# A minibinder against a mycobacterial DUF6247 protein

The target is a DUF6247 family protein from Mycobacteriaceae, and the sequence used may be a single domain of it. The site is a mostly helical surface with adjoining loops, where hydrophobic and charged side chains lie close together.

Target sequence: MPEDALLPRNGPAIRAALAKAAPDELPEFEAEFRIALAETDNNFDLARMNRVLDRWLGRLHLRLKPPTES

Starting binder: SDKELLELSIAELNIVERLTSRLKKKAPKMPREEVINAAKILLGRLDWINIDLEKVKKEFPEKVEELEKRIAEQKKILEEILKEYEN

Predicted structure:
């Protein structure tokens, strides 16, 4: 079952996947999302929140690639 | 700490409420797909806040109940926007 095909593009799904795949990165994701939310509050420009979601979804896809096994 | 997580949740809910209000006002002048994307992002953040609030509900039951009502109100607004724009 491919996890990247089922991972919704939203904060809770990315947060849950990071907790499993790369828990050390979770504080960075939470901080980036919080900063992006605060910036959106100032200017109502969702571009930074979109970039945070896309970047972290992409990083998760790279980490969830099947391991190379013989 | 539970107290710090509660304070963070309150601050973020305040922001989401303001963004939801602004989205509702600006949506008629925005591209449809941007409205849909914004609403989904905000709904996701509200779900995130709900998850965090469950972690502190035993210690702060009255405050969490208040915040859950505010979250439910915002979710209703955002879901109505999605209904209108997703077709």
């Amino acid at each position: 079952m491919p996890e990247d095909a089922l991972l919704p593009r939203n904060g809770p799904a990315i947060r849950a996947a990071l907790a499993k795949a790369a828990p050390d990165e979770l504080p960075e994701f939470e901080a980036e999302f919080r900063i992006a939310l605060a910036e959106t509050d100032n200017n109502f420009d969702l571009a930074r929140m979109n970039r945070v979601l896309d970047r972290w979804l992409g990083r998760l896809h790279l980490r969830l690639k099947p391991p190379t096994e013989s | 700490s539970d107290k710090e997580l509660l304070e963070l949740s309150i601050a973020e809910l305040n922001i989401v409420e303001r963004l939801t209000s602004r989205l509702k006002k600006k949506a008629p002048k925005m591209p449809r797909e941007e409205v849909i994307n914004a609403a989904k992002i905000l709904l996701g953040r509200l779900d995130w806040i709900n998850i965090d609030l469950e972690k502190v509900k035993k210690e702060f039951p009255e405050k969490v109940e208040e915040l859950e009502k505010r979250i439910a109100e915002q979710k209703k607004i955002l879901e109505e926007i999605l209904k209108e724009y997703e077709n």

The 87-residue binder meets the target with its first two helices. All structures and binding effects here are computed estimates, and none has been tested by experiment. Each step makes replacements in the current lead, the best design up to that point. Residues belong to the binder unless labelled as the target's.

## The face of helix 2

Step 1 puts asparagine in place of Asp47, which grazes target Pro12, and leucine in place of Lys55, which sits near the like-charged target Arg15. Predicted binding is reduced, so the starting design stays. Asn47 keeps the marginal contact and Leu55 finds no lasting partner. These contacts do not explain the loss.

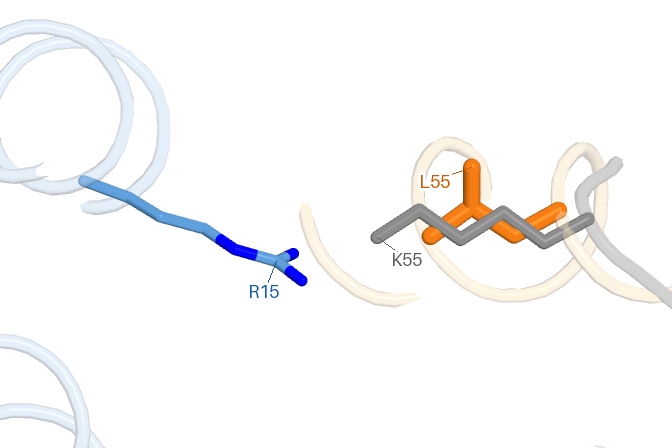
Leucine in place of Lys55 near target Arg15, with the old side chain gray, the new one orange and target residues blue. Throughout, dashed lines are the polar contacts of just the one model drawn; a bond that most other predictions lack is treated as absent in the text.

Step 2 puts arginine in place of Lys3, serine in place of Gly44 and methionine in place of Arg45. Lys3 has no steady contact, Gly44 brushes target Pro12, and Arg45 lies against target Phe33 and Leu37. The predicted gain is large, and this design becomes the current lead. Met45 keeps both hydrophobic partners, probably suiting them better than a charged side chain. Ser44 meets target Asn10, while Trp48 and Asp52 both reach target Arg34. No single replacement can be given the credit.

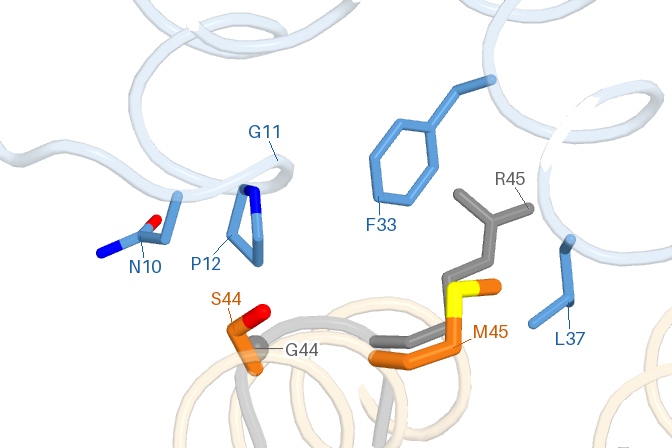
Methionine in place of Arg45 and serine in place of Gly44, with target Asn10, Pro12, Phe33 and Leu37.

Step 3 tries leucine in place of Lys26, which touches target Phe44, and phenylalanine in place of Trp48, which spans target Gly11, Pro12, Arg15, Phe29, Glu30, Phe33 and Arg34. The pair is strongly disfavored by the calculation. No reliable bound arrangement emerges, so it is only an inference that the smaller ring underfills this broad patch.

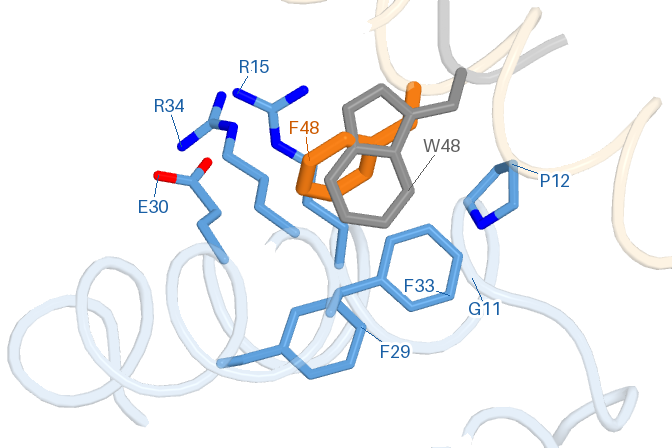
Phenylalanine in place of Trp48, with target Arg15, Phe29, Glu30 and Phe33.

## Around the target's Arg34, Asp41 and Asn50

Step 4 has valine in place of Ile15, which rests on target Leu37 and Asp41, and aspartate in place of Asn37, which hydrogen-bonds to target Arg9 and Asn50. This is expected to be a weaker binder. Val15 keeps its partners, Asp37 bonds only to target Asn50, and Ile41 leaves target Leu53. Thinner packing and the missing bond may both contribute.

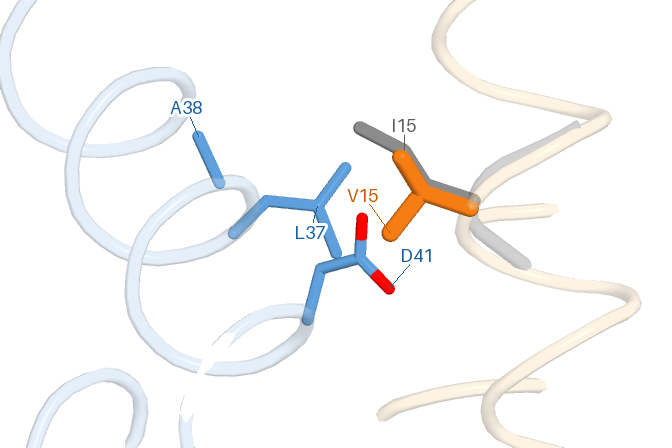
Valine in place of Ile15, beside target Leu37, Ala38 and Asp41.

Step 5 combines glutamate in place of Arg22 with phenylalanine in place of Trp48 on its broad patch. Arg22 bonds to the backbone of target Asp41 and leans on target Phe44. Predicted binding is sharply reduced. Glu22 loses that bond and brings negative charge near an acid, a likely penalty. Phe48 gains a backbone hydrogen bond to target Arg15 but no longer reaches target Pro12 or Phe29.

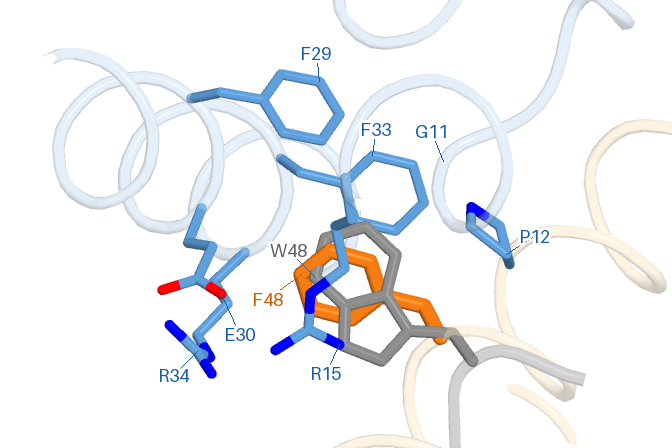
Phenylalanine in place of Trp48, with target Gly11, Pro12, Arg15, Phe29 and Phe33.

Step 6 puts glutamine in place of Glu12, lysine in place of Arg18 and arginine in place of Asp52. All three old residues form salt bridges: Glu12 with target Arg34, Arg18 with target Asp41, and Asp52 with target Arg15 and Arg34. A large predicted loss follows, with no dependable model of the complex. An arginine facing two target arginines is a plausible cause, though it is not tested alone.

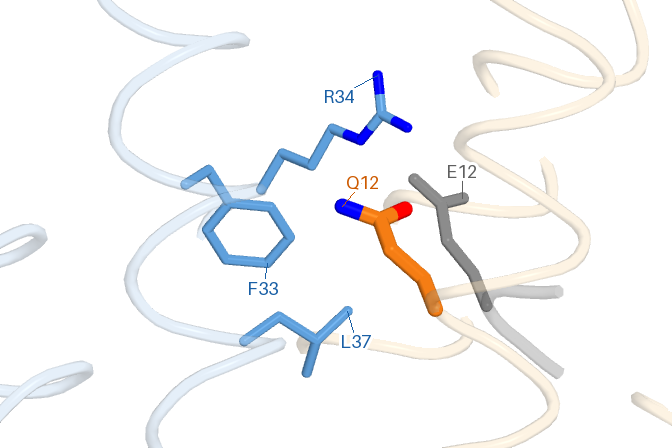
Glutamine in place of Glu12, near target Phe33, Arg34 and Leu37.

Step 7 introduces valine in place of Leu5, valine in place of Arg22 and leucine in place of Asn37. Leu5 skims target Arg34, Arg22 bonds to target Asp41, and Asn37 bonds to target Arg9 and Asn50. The calculation heavily disfavors the set. Val5 has no stable contact, while Val22 and Leu37 merely rest against target Phe44 and Asn50, respectively. Nonpolar contact apparently fails to make up for the hydrogen bonds.

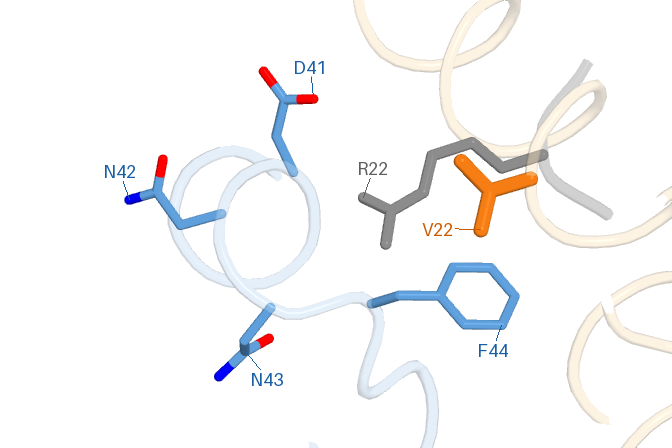
Valine in place of Arg22, with target Asp41, Asn42, Asn43 and Phe44.

Step 8 uses glutamate in place of Leu8, histidine in place of Ile15 and leucine in place of Asp52. Leu8 lies along target Arg34, Ile15 covers target Leu37 and Asp41, and Asp52 pairs with target Arg15 and Arg34. The design is expected to be a much weaker binder. It cannot be placed with confidence, perhaps because two packing residues turn polar while a bridging charge disappears.

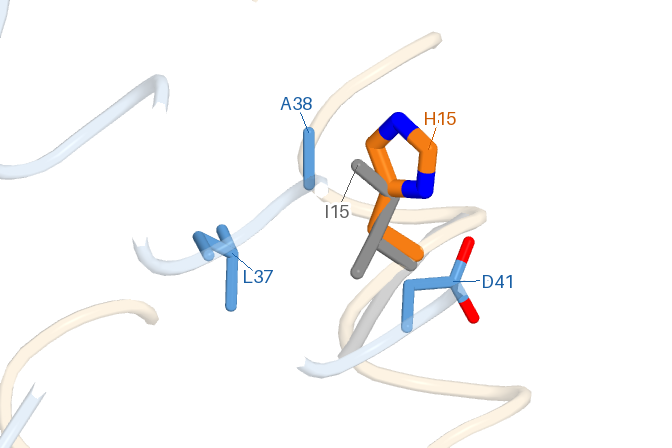
Histidine in place of Ile15, beside target Leu37, Ala38 and Asp41.

Step 9 puts methionine in place of Leu8, lysine in place of Glu12 and tyrosine in place of Ile51. Leu8 and Glu12 both engage target Arg34, and Ile51 just reaches target Pro12. Predicted binding is greatly reduced, and the bound geometry is uncertain. Repulsion between Lys12 and target Arg34 could be responsible, as could the tyrosine's bulk.

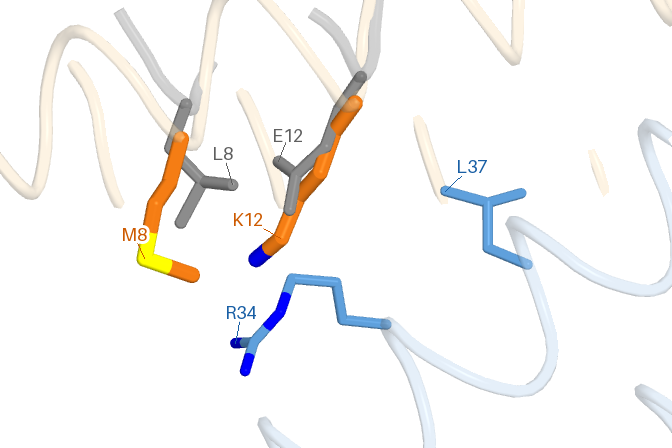
Lysine in place of Glu12 and methionine in place of Leu8, with target Arg34 and Leu37.

## From the target's Thr40 across to its Arg15

Step 10, still built on the step 2 design, has asparagine in place of Leu19 and glutamate in place of Asn37. Leu19 sits against target Thr40 and Phe44, and Asn37 bonds to target Arg9 and Asn50. Predicted binding is improved, and both replacements enter the current lead. Asn19 keeps the packing and adds hydrogen bonds to the backbone and side chain of target Thr40, while Arg22 gains a salt bridge with target Asp41. Glu37 only grazes target Asn50, making Asn19 the likelier contributor, although the two are not separated.

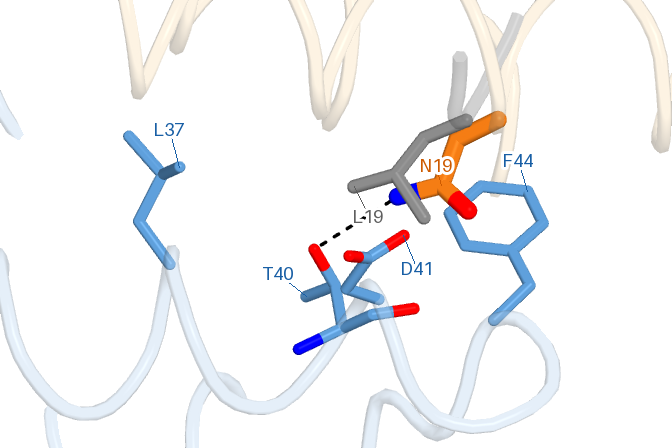
Asparagine in place of Leu19, among target Leu37, Thr40, Asp41 and Phe44.

Step 11 tries methionine in place of Trp48, on the patch around target Phe29 and Phe33, and tryptophan in place of Lys55, near target Arg15. The predicted loss is large, and no trustworthy complex results. A flexible methionine probably cannot stand in for the wide, flat indole, and Trp55 may add crowding.

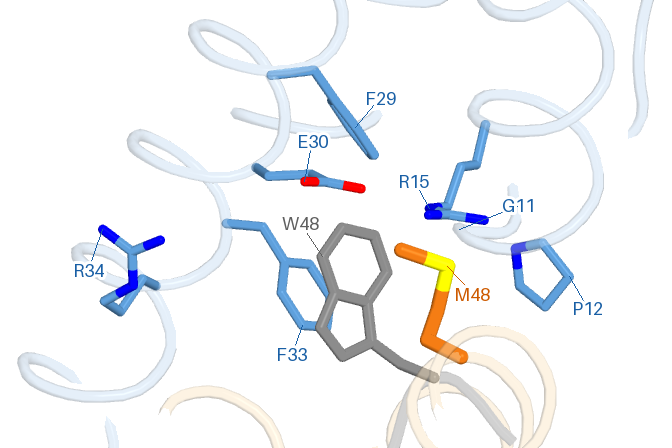
Methionine in place of Trp48, with target Arg15, Phe29, Phe33 and Arg34.

Step 12 pairs leucine in place of Asn19, the partner of target Thr40, with phenylalanine in place of Trp48, beside target Phe29 and Phe33. This combination is strongly disfavored by the calculation. Leu19 packs but makes no hydrogen bonds. Phe48 reaches all of tryptophan's partners this time, so the lost bonds are the more visible explanation, though a smaller ring may still fit less snugly.

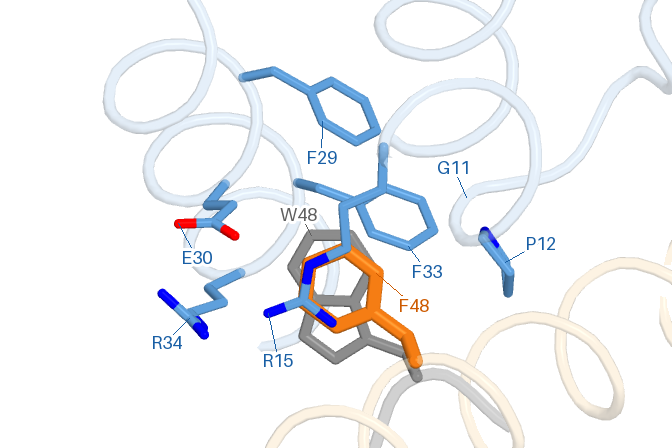
Phenylalanine in place of Trp48, with target Pro12, Arg15, Phe29 and Phe33.

Step 13 puts aspartate in place of Leu8, which lies along target Arg34, and asparagine in place of Glu37, at the edge of target Asn50. Predicted binding is reduced. Asp8 holds no steady contact, and Asn37 brushes target Leu46 and Asn50 without recovering its earlier bonds. Losing leucine's packing against the arginine side chain is a reasonable explanation.

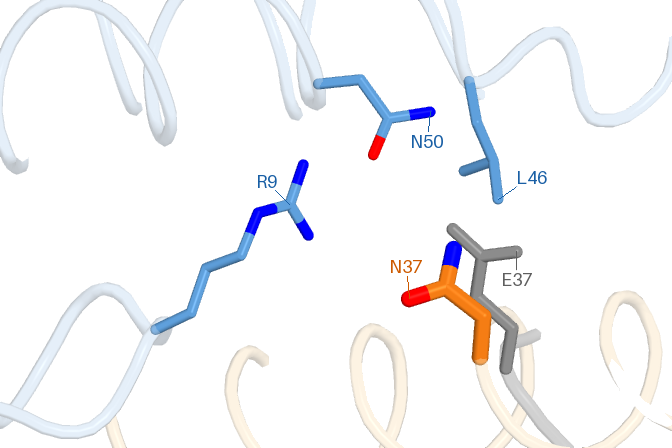
Asparagine in place of Glu37, near target Arg9, Leu46 and Asn50.

## Beside the target's Phe44 loop

Step 14 has leucine in place of Asn19, bonded to target Thr40, and methionine in place of Lys55, close to target Arg15. A much weaker binder is expected. Met55 hardly meets that arginine, the bonds to target Thr40 vanish, and Ala38 and Leu42 part from target Phe44. Together with step 12, this suggests that polar contacts at position 19 matter.

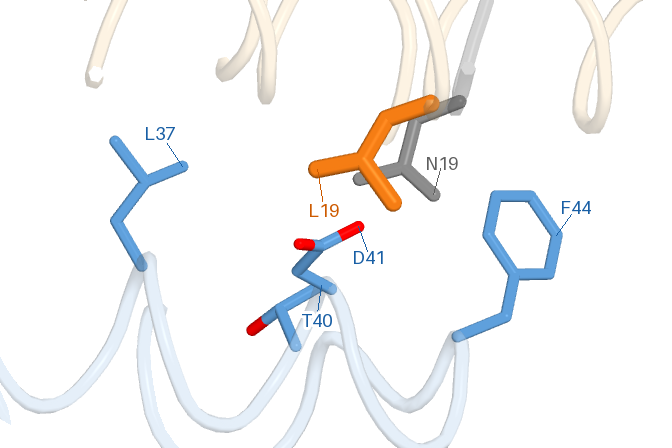
Leucine in place of Asn19, among target Leu37, Thr40, Asp41 and Phe44.

Step 15 introduces isoleucine in place of Arg18, salt-bridged to target Asp41, and alanine in place of Leu23, which rests on target Phe44. The result is a large predicted loss. Ile18 scarcely reaches the aspartate, and Ala23 still touches the ring. The missing charge pair and alanine's smaller surface probably share the cost.

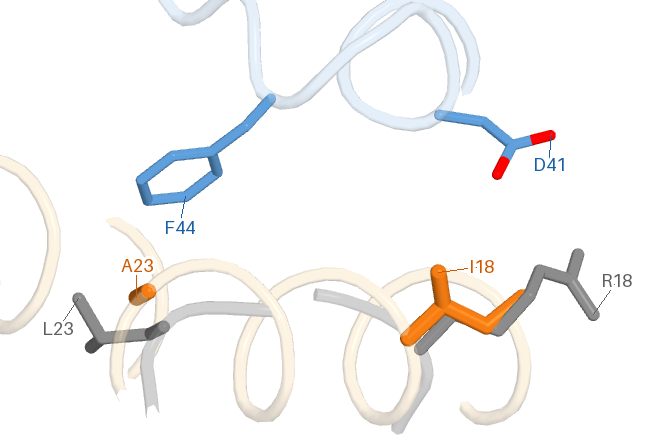
Alanine in place of Leu23 and isoleucine in place of Arg18, with target Asp41 and Phe44.

Step 16 puts glycine in place of Glu4, leucine in place of Asn19 and phenylalanine in place of Leu23. Glu4 has no regular partner, Asn19 bonds to target Thr40, and Leu23 contacts target Phe44. The calculation disfavors the design. Leu19 and Phe23 both lie against target Phe44, but the hydrogen bonds are gone again. The loss is milder than in step 14, so the new ring may partly compensate, though other replacements also differ.

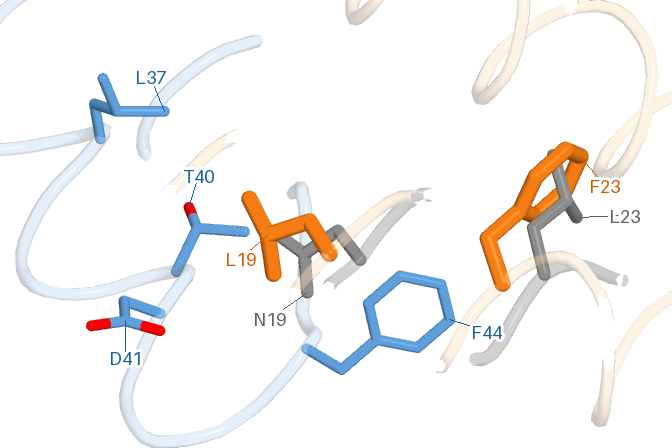
Leucine in place of Asn19 and phenylalanine in place of Leu23, with target Leu37, Thr40, Asp41 and Phe44.

Step 17 uses lysine in place of Arg22, leucine in place of Ile41 and histidine in place of Met45. Arg22 holds target Asp41, Ile41 touches target Leu46, and Met45 now lies on target Leu37 and Met49. Predicted binding is reduced. Lys22 keeps the backbone bond without the salt bridge, and Asn19 loses its bond to the backbone of target Thr40. Leu41 adds target Met49, while His45 meets target Phe33 and Leu37. A loosened polar network and a more polar residue at position 45 could each be responsible.

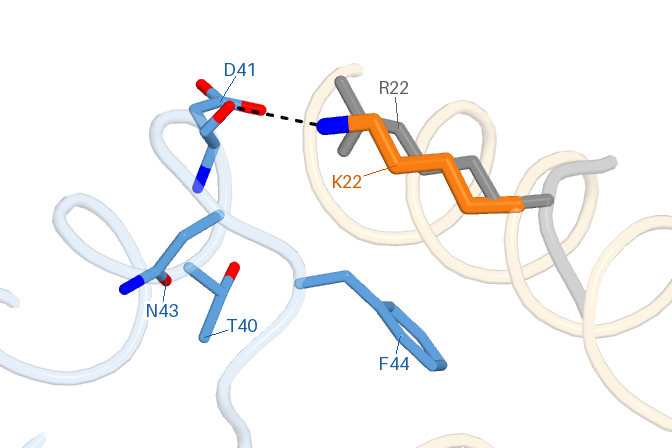
Lysine in place of Arg22, with target Thr40, Asp41, Asn43 and Phe44.

## The whole interface

The best design comes from step 10 and is expected to be a much stronger binder than the start, with a confidently modelled interface. It carries Arg3, Ser44 and Met45 from step 2, plus Asn19 and Glu37.

Final binder: SDRELLELSIAELNIVERNTSRLKKKAPKMPREEVIEAAKILLSMLDWINIDLEKVKKEFPEKVEELEKRIAEQKKILEEILKEYEN

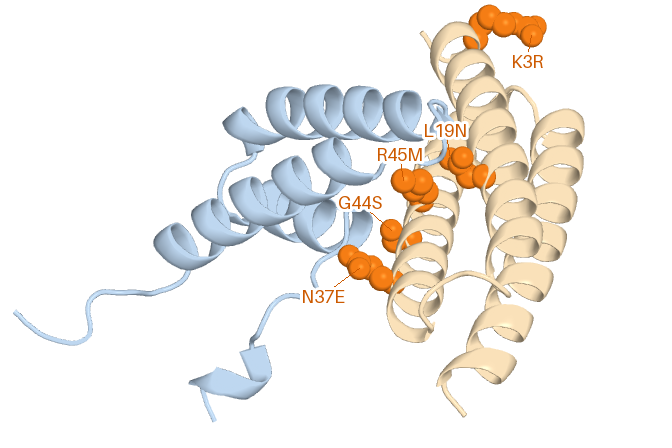
The final complex, with the target pale blue, the binder pale orange and side chains that differ from the start as orange spheres.

Because replacements always come in groups, preferences at single positions remain inferences. On helix 1, the predictions favor hydrophobic packing from Leu8, Ile15 and Leu23, an acid at position 12 for target Arg34, and arginines at 18 and 22 for target Asp41. They also favor asparagine at 19, where it can hydrogen-bond to target Thr40.

On helix 2, they favor serine at 44 beside target Asn10, uncharged methionine at 45 against target Leu37, tryptophan at 48 across the broad patch, and an acid at 52 between target Arg15 and Arg34. The changes to avoid, on these predictions, are shrinking Trp48 or the helix 1 packing residues, returning position 19 to leucine, and removing or reversing the charges that form salt bridges.